Client: The target is a VOC domain-containing protein from Sphingomonadales.

Target sequence: MIGTKLAGGMVQNGHLVEDLDEAMHHFSTTLGAGPFFVLPPRRFVELFHDGEPASESMIAEVAMGQLGPVQIELIVPAAGPSTYRRFLDHGGYGLHHFGYLTDDYDAVRADAIARGLRPATEGRSQATRVCYLEDPEHPDQPVLELIENCQTIADTFAMVAGAHAGWDGTDPVRYL

Starting minibinder: MPRKLTPKEKRKREVLELIAIFIRRNLAEFRAAIEELDNADDDDRERALDAAEIYLEQALYYIRLYRKHARER

A model of the two together, with the target as the first chain:
Amino acid sequence: MIGTKLAGGMVQNGHLVEDLDEAMHHFSTTLGAGPFFVLPPRRFVELFHDGEPASESMIAEVAMGQLGPVQIELIVPAAGPSTYRRFLDHGGYGLHHFGYLTDDYDAVRADAIARGLRPATEGRSQATRVCYLEDPEHPDQPVLELIENCQTIADTFAMVAGAHAGWDGTDPVRYL
Amino acid sequence: MPRKLTPKEKRKREVLELIAIFIRRNLAEFRAAIEELDNADDDDRERALDAAEIYLEQALYYIRLYRKHARER
């Protein structure tokens, strides 16, 4: 069962936003998330959407900031086809995905597909492999993102979470 | 004796630390892509070289970004 194979549980909520600075301000001042680290433009080494090779990136802007035990990922989608664009077509911006770390990426991905989820967008980022699994029967619900666990992803999550621990709310945005 | 970092110094250290993580990752992936060449057929060779170029370009980008942040006051 997918849920029991996702050791460590849900680690990230991914939000699609229209204006990154406005969203970081809202999440930090209203909810106490942060500090947020704004990443420079990122490229996927390989990216597939609906089984076809896709452009080098589906993300125009992205920031990561912690809120308690969960990392908040704020995403401004790029223009090309992606799971983000399909979600926007259904209801606009909002909570797009739950991100799960797994040590058993291929097996969990295969199990999800066997249960009827669609690997809509997937690829290898600079950090690790990721797969967005959509439920075609519930297109308005958040998507499941599998994130392959590795030392780099663990270090990145720990750094963002560590910056949040004991943080006093000042300087909520850190541009890389 | 070491002193507590100011908020500005802590922010700078956190940014530099995250950039360094990305430098190390891209260099490791570059090395892995180069190692794939040892047994690559023609198609796998081109894919490995394309990946290696991307990783090396990104590593250089992050090295320059690190230097930029390290120099800011």

Consultant: All structures and binding effects here are predictions, so experiments might show something different.

Client: Does the variant with E29->Y and Q58->I weaken or strengthen the binder's association with the target?

Consultant: It is predicted to weaken it greatly. In the parent sequence, binder E29 on helix 1 only grazes target Q126, while binder Q58 on helix 2 rests against it. With both replaced by more hydrophobic residues, the variant has no reliable bound arrangement. Neither substitution can be blamed alone, and both are dropped.

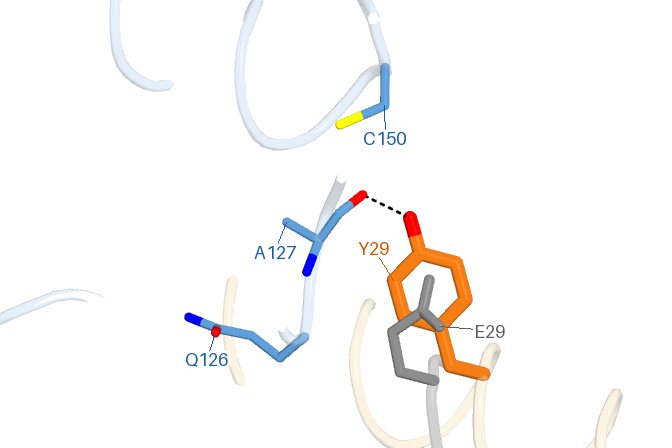
E29->Y is shown near target Q126, A127 and C150, with the old side chain gray, the new one orange and target residues blue. These views use one predicted model apiece and draw its polar contacts as dashes; some don't hold up in repeat predictions, and the text doesn't count them.

Client: Comment on whether V15->I favours or disfavours binding.

Consultant: It does neither in the predictions. V15, on helix 1, lies against target L176. Isoleucine's extra carbon also reaches target R174, but to no evident benefit, so valine stays.

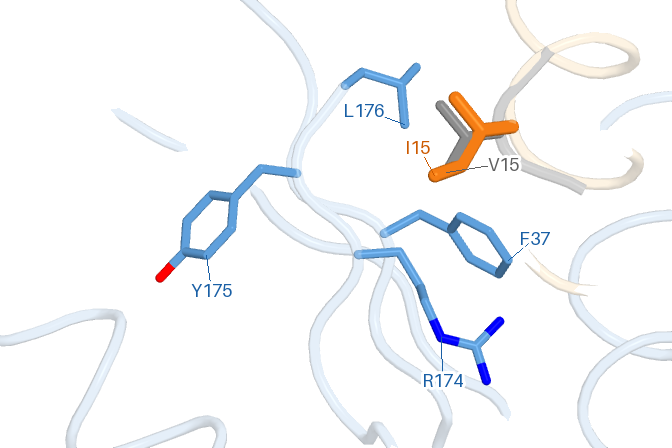
V15->I is shown with target F37, R174, Y175 and L176.

Client: Does the L18->S variant show enhanced affinity over the parent sequence?

Consultant: No, predicted affinity is sharply diminished. L18, on helix 1, nestles among target F37, M159 and L176, whereas the serine variant cannot be placed with confidence. A small polar side chain probably leaves that hydrophobic patch poorly covered. Leucine stays.

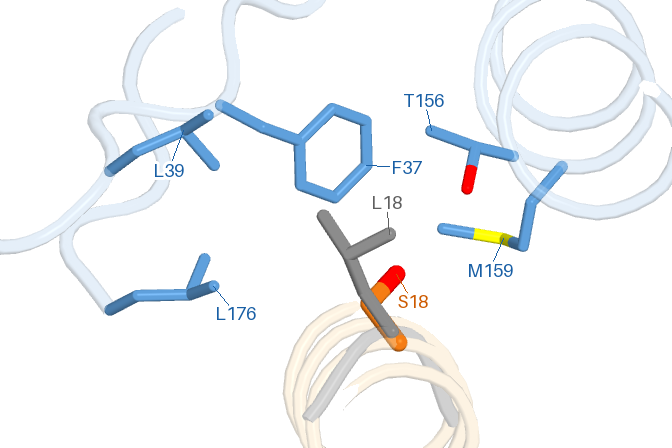
L18->S is overlaid on the parent's pose beside target F37, L39, M159 and L176.

Client: Does E14->F give this binder better affinity than the parent sequence has?

Consultant: No, much poorer computed affinity. E14, on helix 1, lies against target F37, M159 and A163 and forms a salt bridge with target R174. The variant finds no convincing placement. Phenylalanine might seem suited to those hydrophobic neighbours, but it cannot pair with arginine's charge and may be too bulky. Glutamate stays.

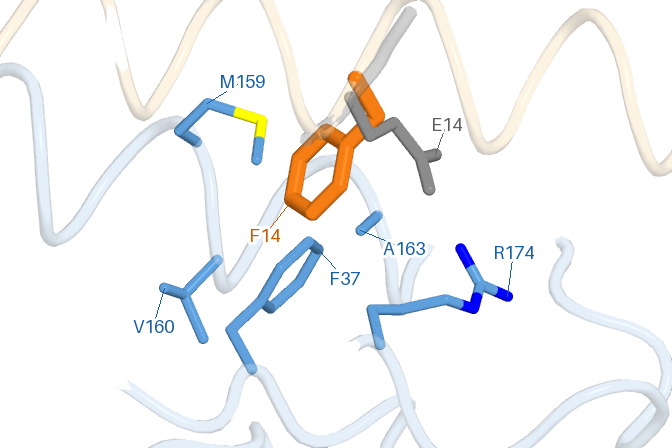
E14->F is overlaid on the parent's pose near target F37, M159, A163 and R174.

Client: Can N26->Q be regarded as beneficial for engagement of the target?

Consultant: No, it is predicted to be inconsequential. N26, on helix 1, just brushes target Q126. The longer glutamine settles against that residue and hydrogen bonds to its backbone, but the bond may merely replace one with water. It is not carried forward.

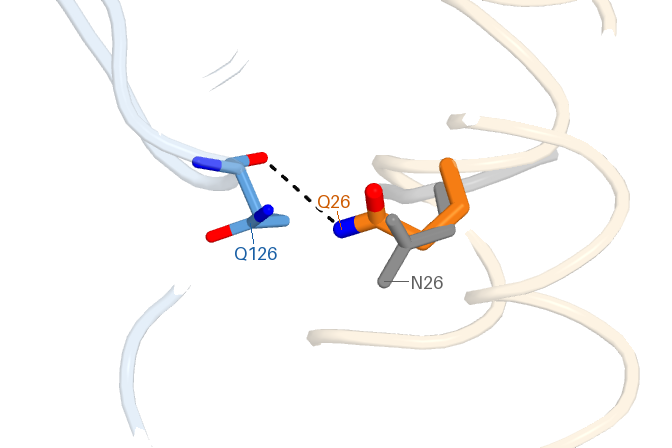
N26->Q is shown beside target Q126.

Client: Characterise the effect of R11->S with Q58->E on binding.

Consultant: Strongly favourable: modelled binding improves by a wide margin. Binder R11, on helix 1, presses against target R174, bringing two positive charges together. Serine removes that likely repulsion and hydrogen bonds to target D171 and R174. On helix 2, E58 keeps the contact with target Q126, adds a hydrogen bond to it, and forms a salt bridge with target R43. Binder V15 also gains contact with target F37.

Both substitutions plausibly improve the charge match, though their contributions cannot be separated. This variant becomes the parent sequence.

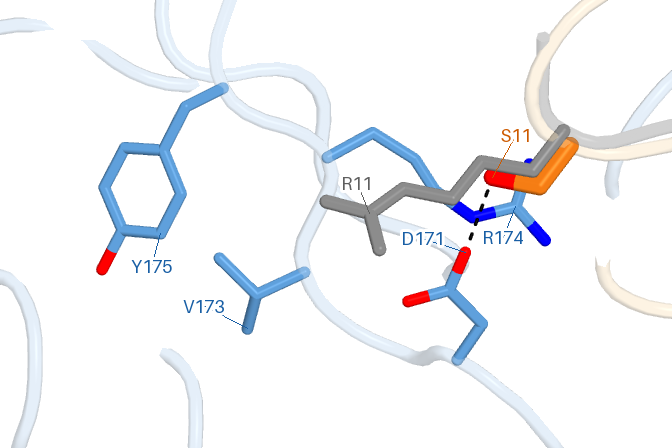
R11->S is shown with target D171, V173, R174 and Y175.

Client: Does the D38->E variant weaken or strengthen the association?

Consultant: It is expected to do neither. This helix 1 position makes no lasting target contact with either acidic side chain, so aspartate stays.

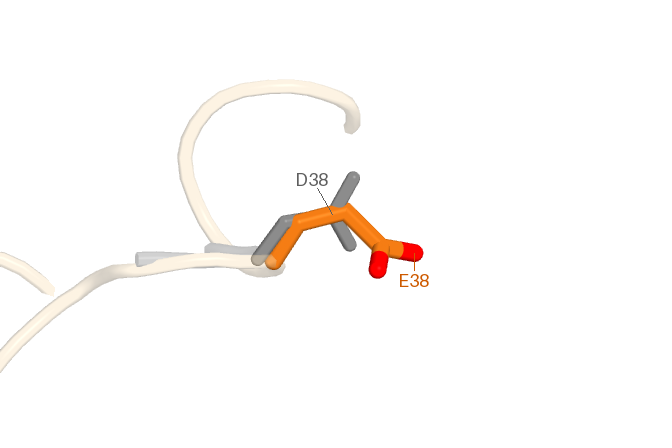
D38->E is shown with no target residue close enough to draw.

Client: Comment on whether P7->R with Y62->K favours or disfavours binding.

Consultant: The pair disfavours predicted binding. P7, on helix 1, skims target D168 and T170; arginine forms a salt bridge with the first and leans on the second. On helix 2, Y62 rests against target P40, whereas lysine instead hydrogen bonds to target Q126. Binder L18 gains contact with target T156 and binder R25 bonds to the backbone of target Q126, but binder I21 loses target M159.

The lost hydrophobic packing may outweigh the new contacts, though neither substitution is isolated. Both are dropped.

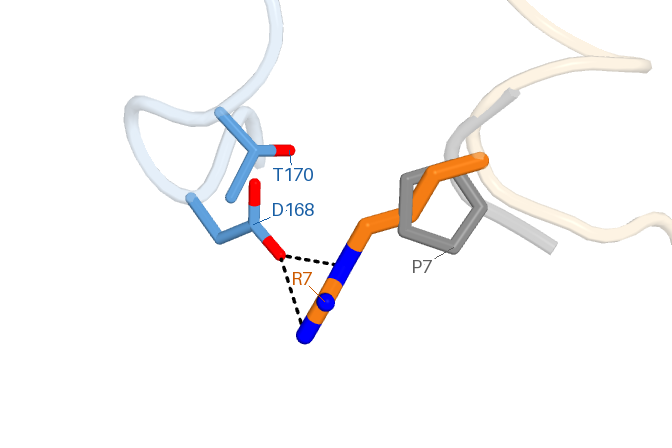
P7->R is shown beside target D168 and T170.

Client: Does the N26->K variant show enhanced affinity over the parent sequence?

Consultant: Yes, predicted affinity is enhanced. In this parent, N26 sits against target Q126, yet lysine makes no persistent target contact. Nearby, binder R24 gains a salt bridge with target D155, and binder I21 and R25 reach target T152 and I153, respectively. Meanwhile R25 leaves target A127, and binder I54 leaves target R43 and V45.

The benefit may come from this resettling, since lysine's own contacts do not explain it. K26 joins the parent sequence.

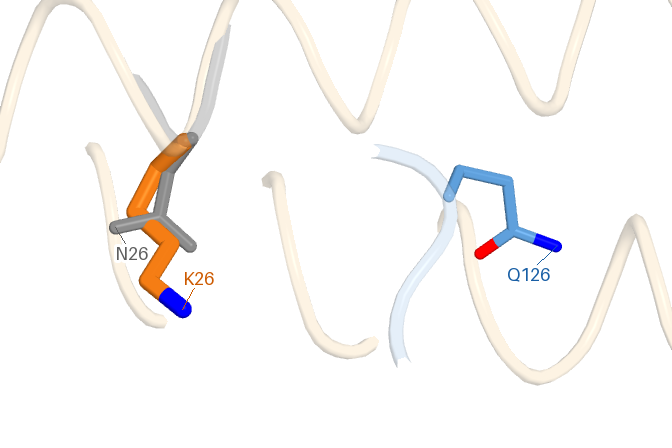
N26->K is shown next to target Q126.

Client: Does V15->I give better affinity than this updated parent sequence has?

Consultant: No, computed affinity is about equal. Both side chains touch target F37, R174 and L176. Valine again appears large enough for the site and is retained.

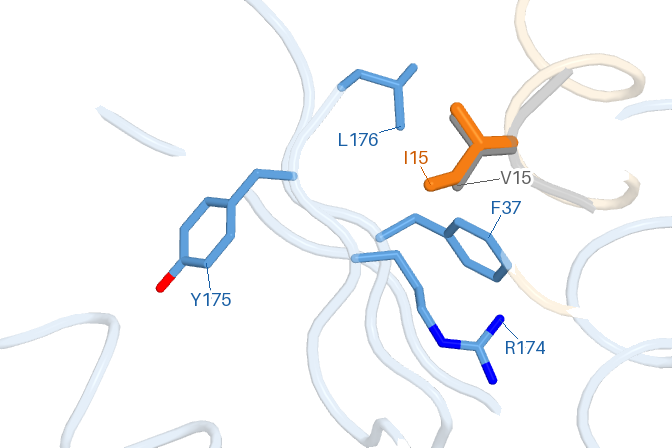
V15->I is shown among target F37, R174, Y175 and L176.

Client: Can R25->G be regarded as beneficial for engagement of the target?

Consultant: Yes, it is predicted to be beneficial. R25, on helix 1, lies against target T152 and I153, while glycine scarcely reaches T152. Binder R24 loses its salt bridge with target D155, but binder E29 now rests on target Q126 and hydrogen bonds to the backbone of target Q126 and A127.

Glycine usually costs helix stability, but removing the long side chain may let this stretch approach the target loop. G25 is carried forward.

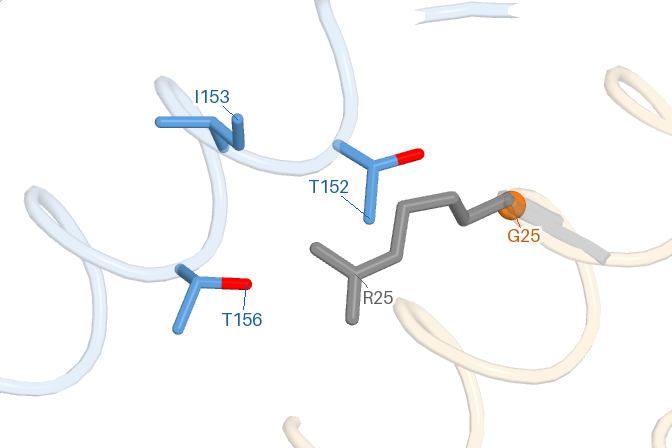
R25->G is shown with target T152, I153 and T156.

Client: Characterise the effect of K26->D on binding.

Consultant: Neutral: modelled binding is essentially unaltered. Unlike lysine, aspartate contacts target Q126, and binder I54 regains target V45. However, binder E29 loses its hydrogen bonds to target S125 and the backbone of Q126 and A127. These changes may cancel, and the result suggests that position 26 does not require a positive charge. Lysine stays.

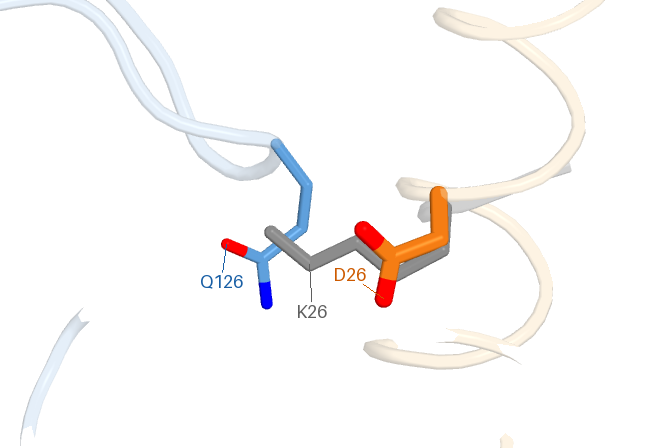
K26->D is shown beside target Q126.

Client: Does the variant with I19->M and I21->K weaken or strengthen the association?

Consultant: It weakens the predicted association severely. On helix 1, I19 touches target L176, and I21 lies against target D155 and M159. No dependable bound arrangement emerges for the variant. Lysine could in principle pair with D155, but may cover M159 poorly, and flexible methionine may fit L176 less well. Either or both could be responsible, and neither is kept.

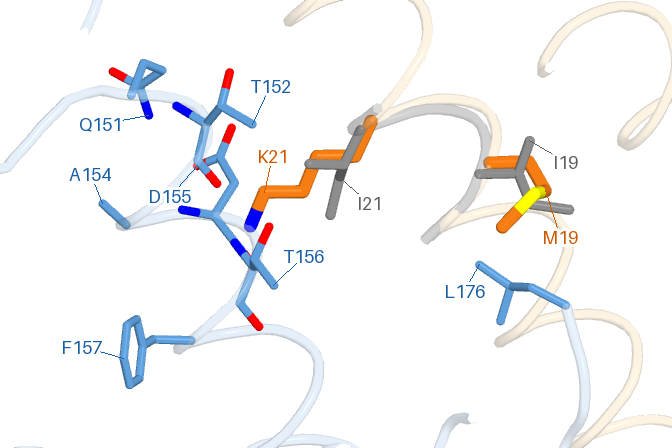
I19->M and I21->K are overlaid on the parent's pose near target T152, D155, T156 and L176.

Client: Comment on whether R73->P favours or disfavours binding.

Consultant: It is computed to do neither. This is the binder's C-terminal residue, in a loop, and neither side chain holds a contact with the target. Arginine stays.

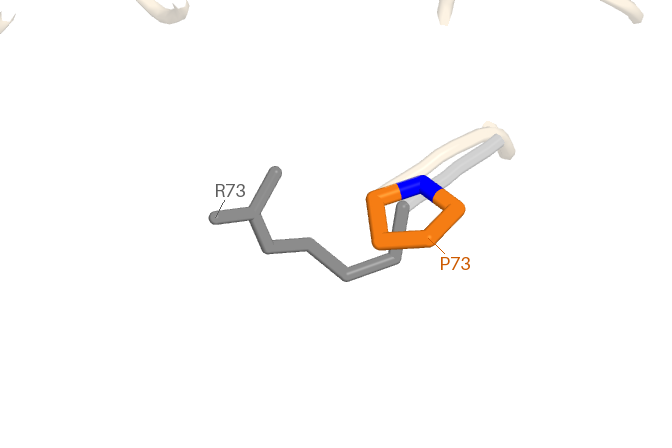
R73->P is shown without any target residue in drawing range.

Client: Does the I19->L variant show enhanced affinity over the parent sequence?

Consultant: No, expected affinity is comparable. Leucine preserves the contact with target L176, suggesting that either branched hydrophobic shape serves. Binder E29 loses its packing against target Q126 at no apparent cost. Isoleucine stays.

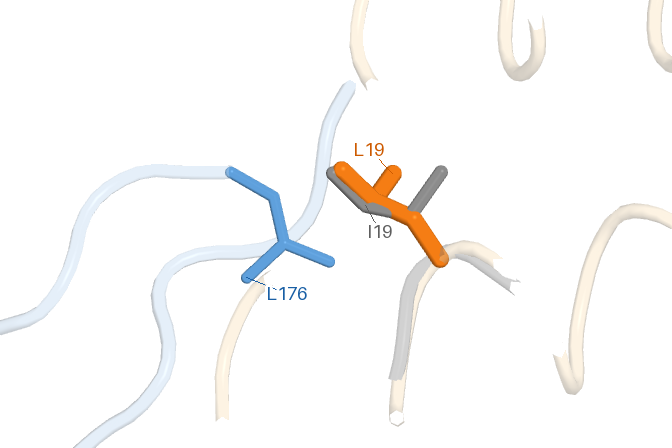
I19->L is shown beside target L176.

Client: Does P2->K with K10->R give better affinity than the parent sequence has?

Consultant: No, about equal predicted affinity. Position 2, in the binder's opening loop, has no stable target contact either way. On helix 1, K10 also has none, while arginine hydrogen bonds to the backbone of target A163. Restraining a flexible side chain may offset that bond's value. Neither substitution is adopted.

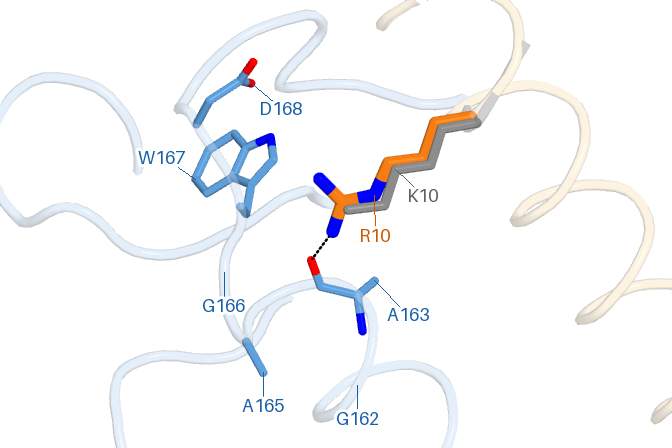
K10->R is shown near target G162, A163, W167 and D168.

Client: Which design comes out best overall?

Consultant: The one carrying R11->S, R25->G, N26->K and Q58->E. It is predicted to bind far better than the starting design, with a confidently modelled interface.

Its sequence is: MPRKLTPKEKSKREVLELIAIFIRGKLAEFRAAIEELDNADDDDRERALDAAEIYLEEALYYIRLYRKHARER

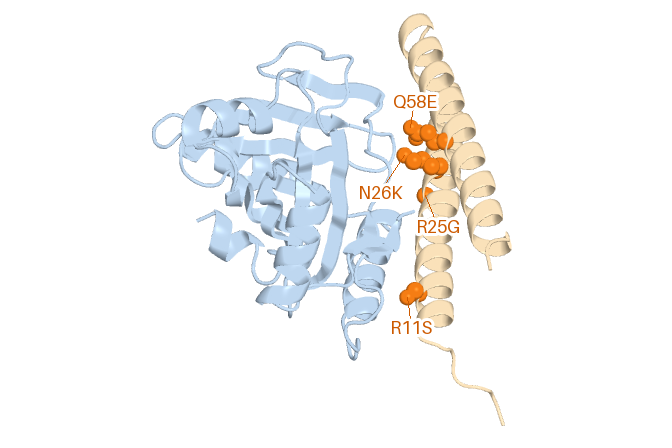
The whole final complex shows the target in pale blue and the binder in pale orange, with side chains that differ from the start as orange spheres.

Client: What does this target want from a binder?

Consultant: The predictions favour hydrophobic coverage of target F37, L39, M159 and L176, supplied by binder V15, L18, I19, I21 and F22. On helix 2, aromatic Y61 and Y62 meet target P40, Y55 meets target V45 and Q126, and L65 and H69 meet target L176.

Around that core, they favour matched polar groups. Acidic binder E14 pairs with target R174, and small, polar S11 bonds to target D171 and R174. Binder S11 arrives together with E58, so the credit remains unresolved, although E58 is not among the final contacts. Glycine is preferred to arginine at binder position 25, apparently helping binder E29 bond to the target's S125 to A127 loop. At binder position 26, lysine outperforms asparagine, with aspartate about as good as lysine.

The predictions argue against a small polar residue at binder position 18 or an aromatic one at 14. Paired substitutions also suggest caution with lysine at 21 or 62, and with hydrophobic residues at 29 and 58. Conservative swaps and extra peripheral hydrogen bonds bring little predicted gain.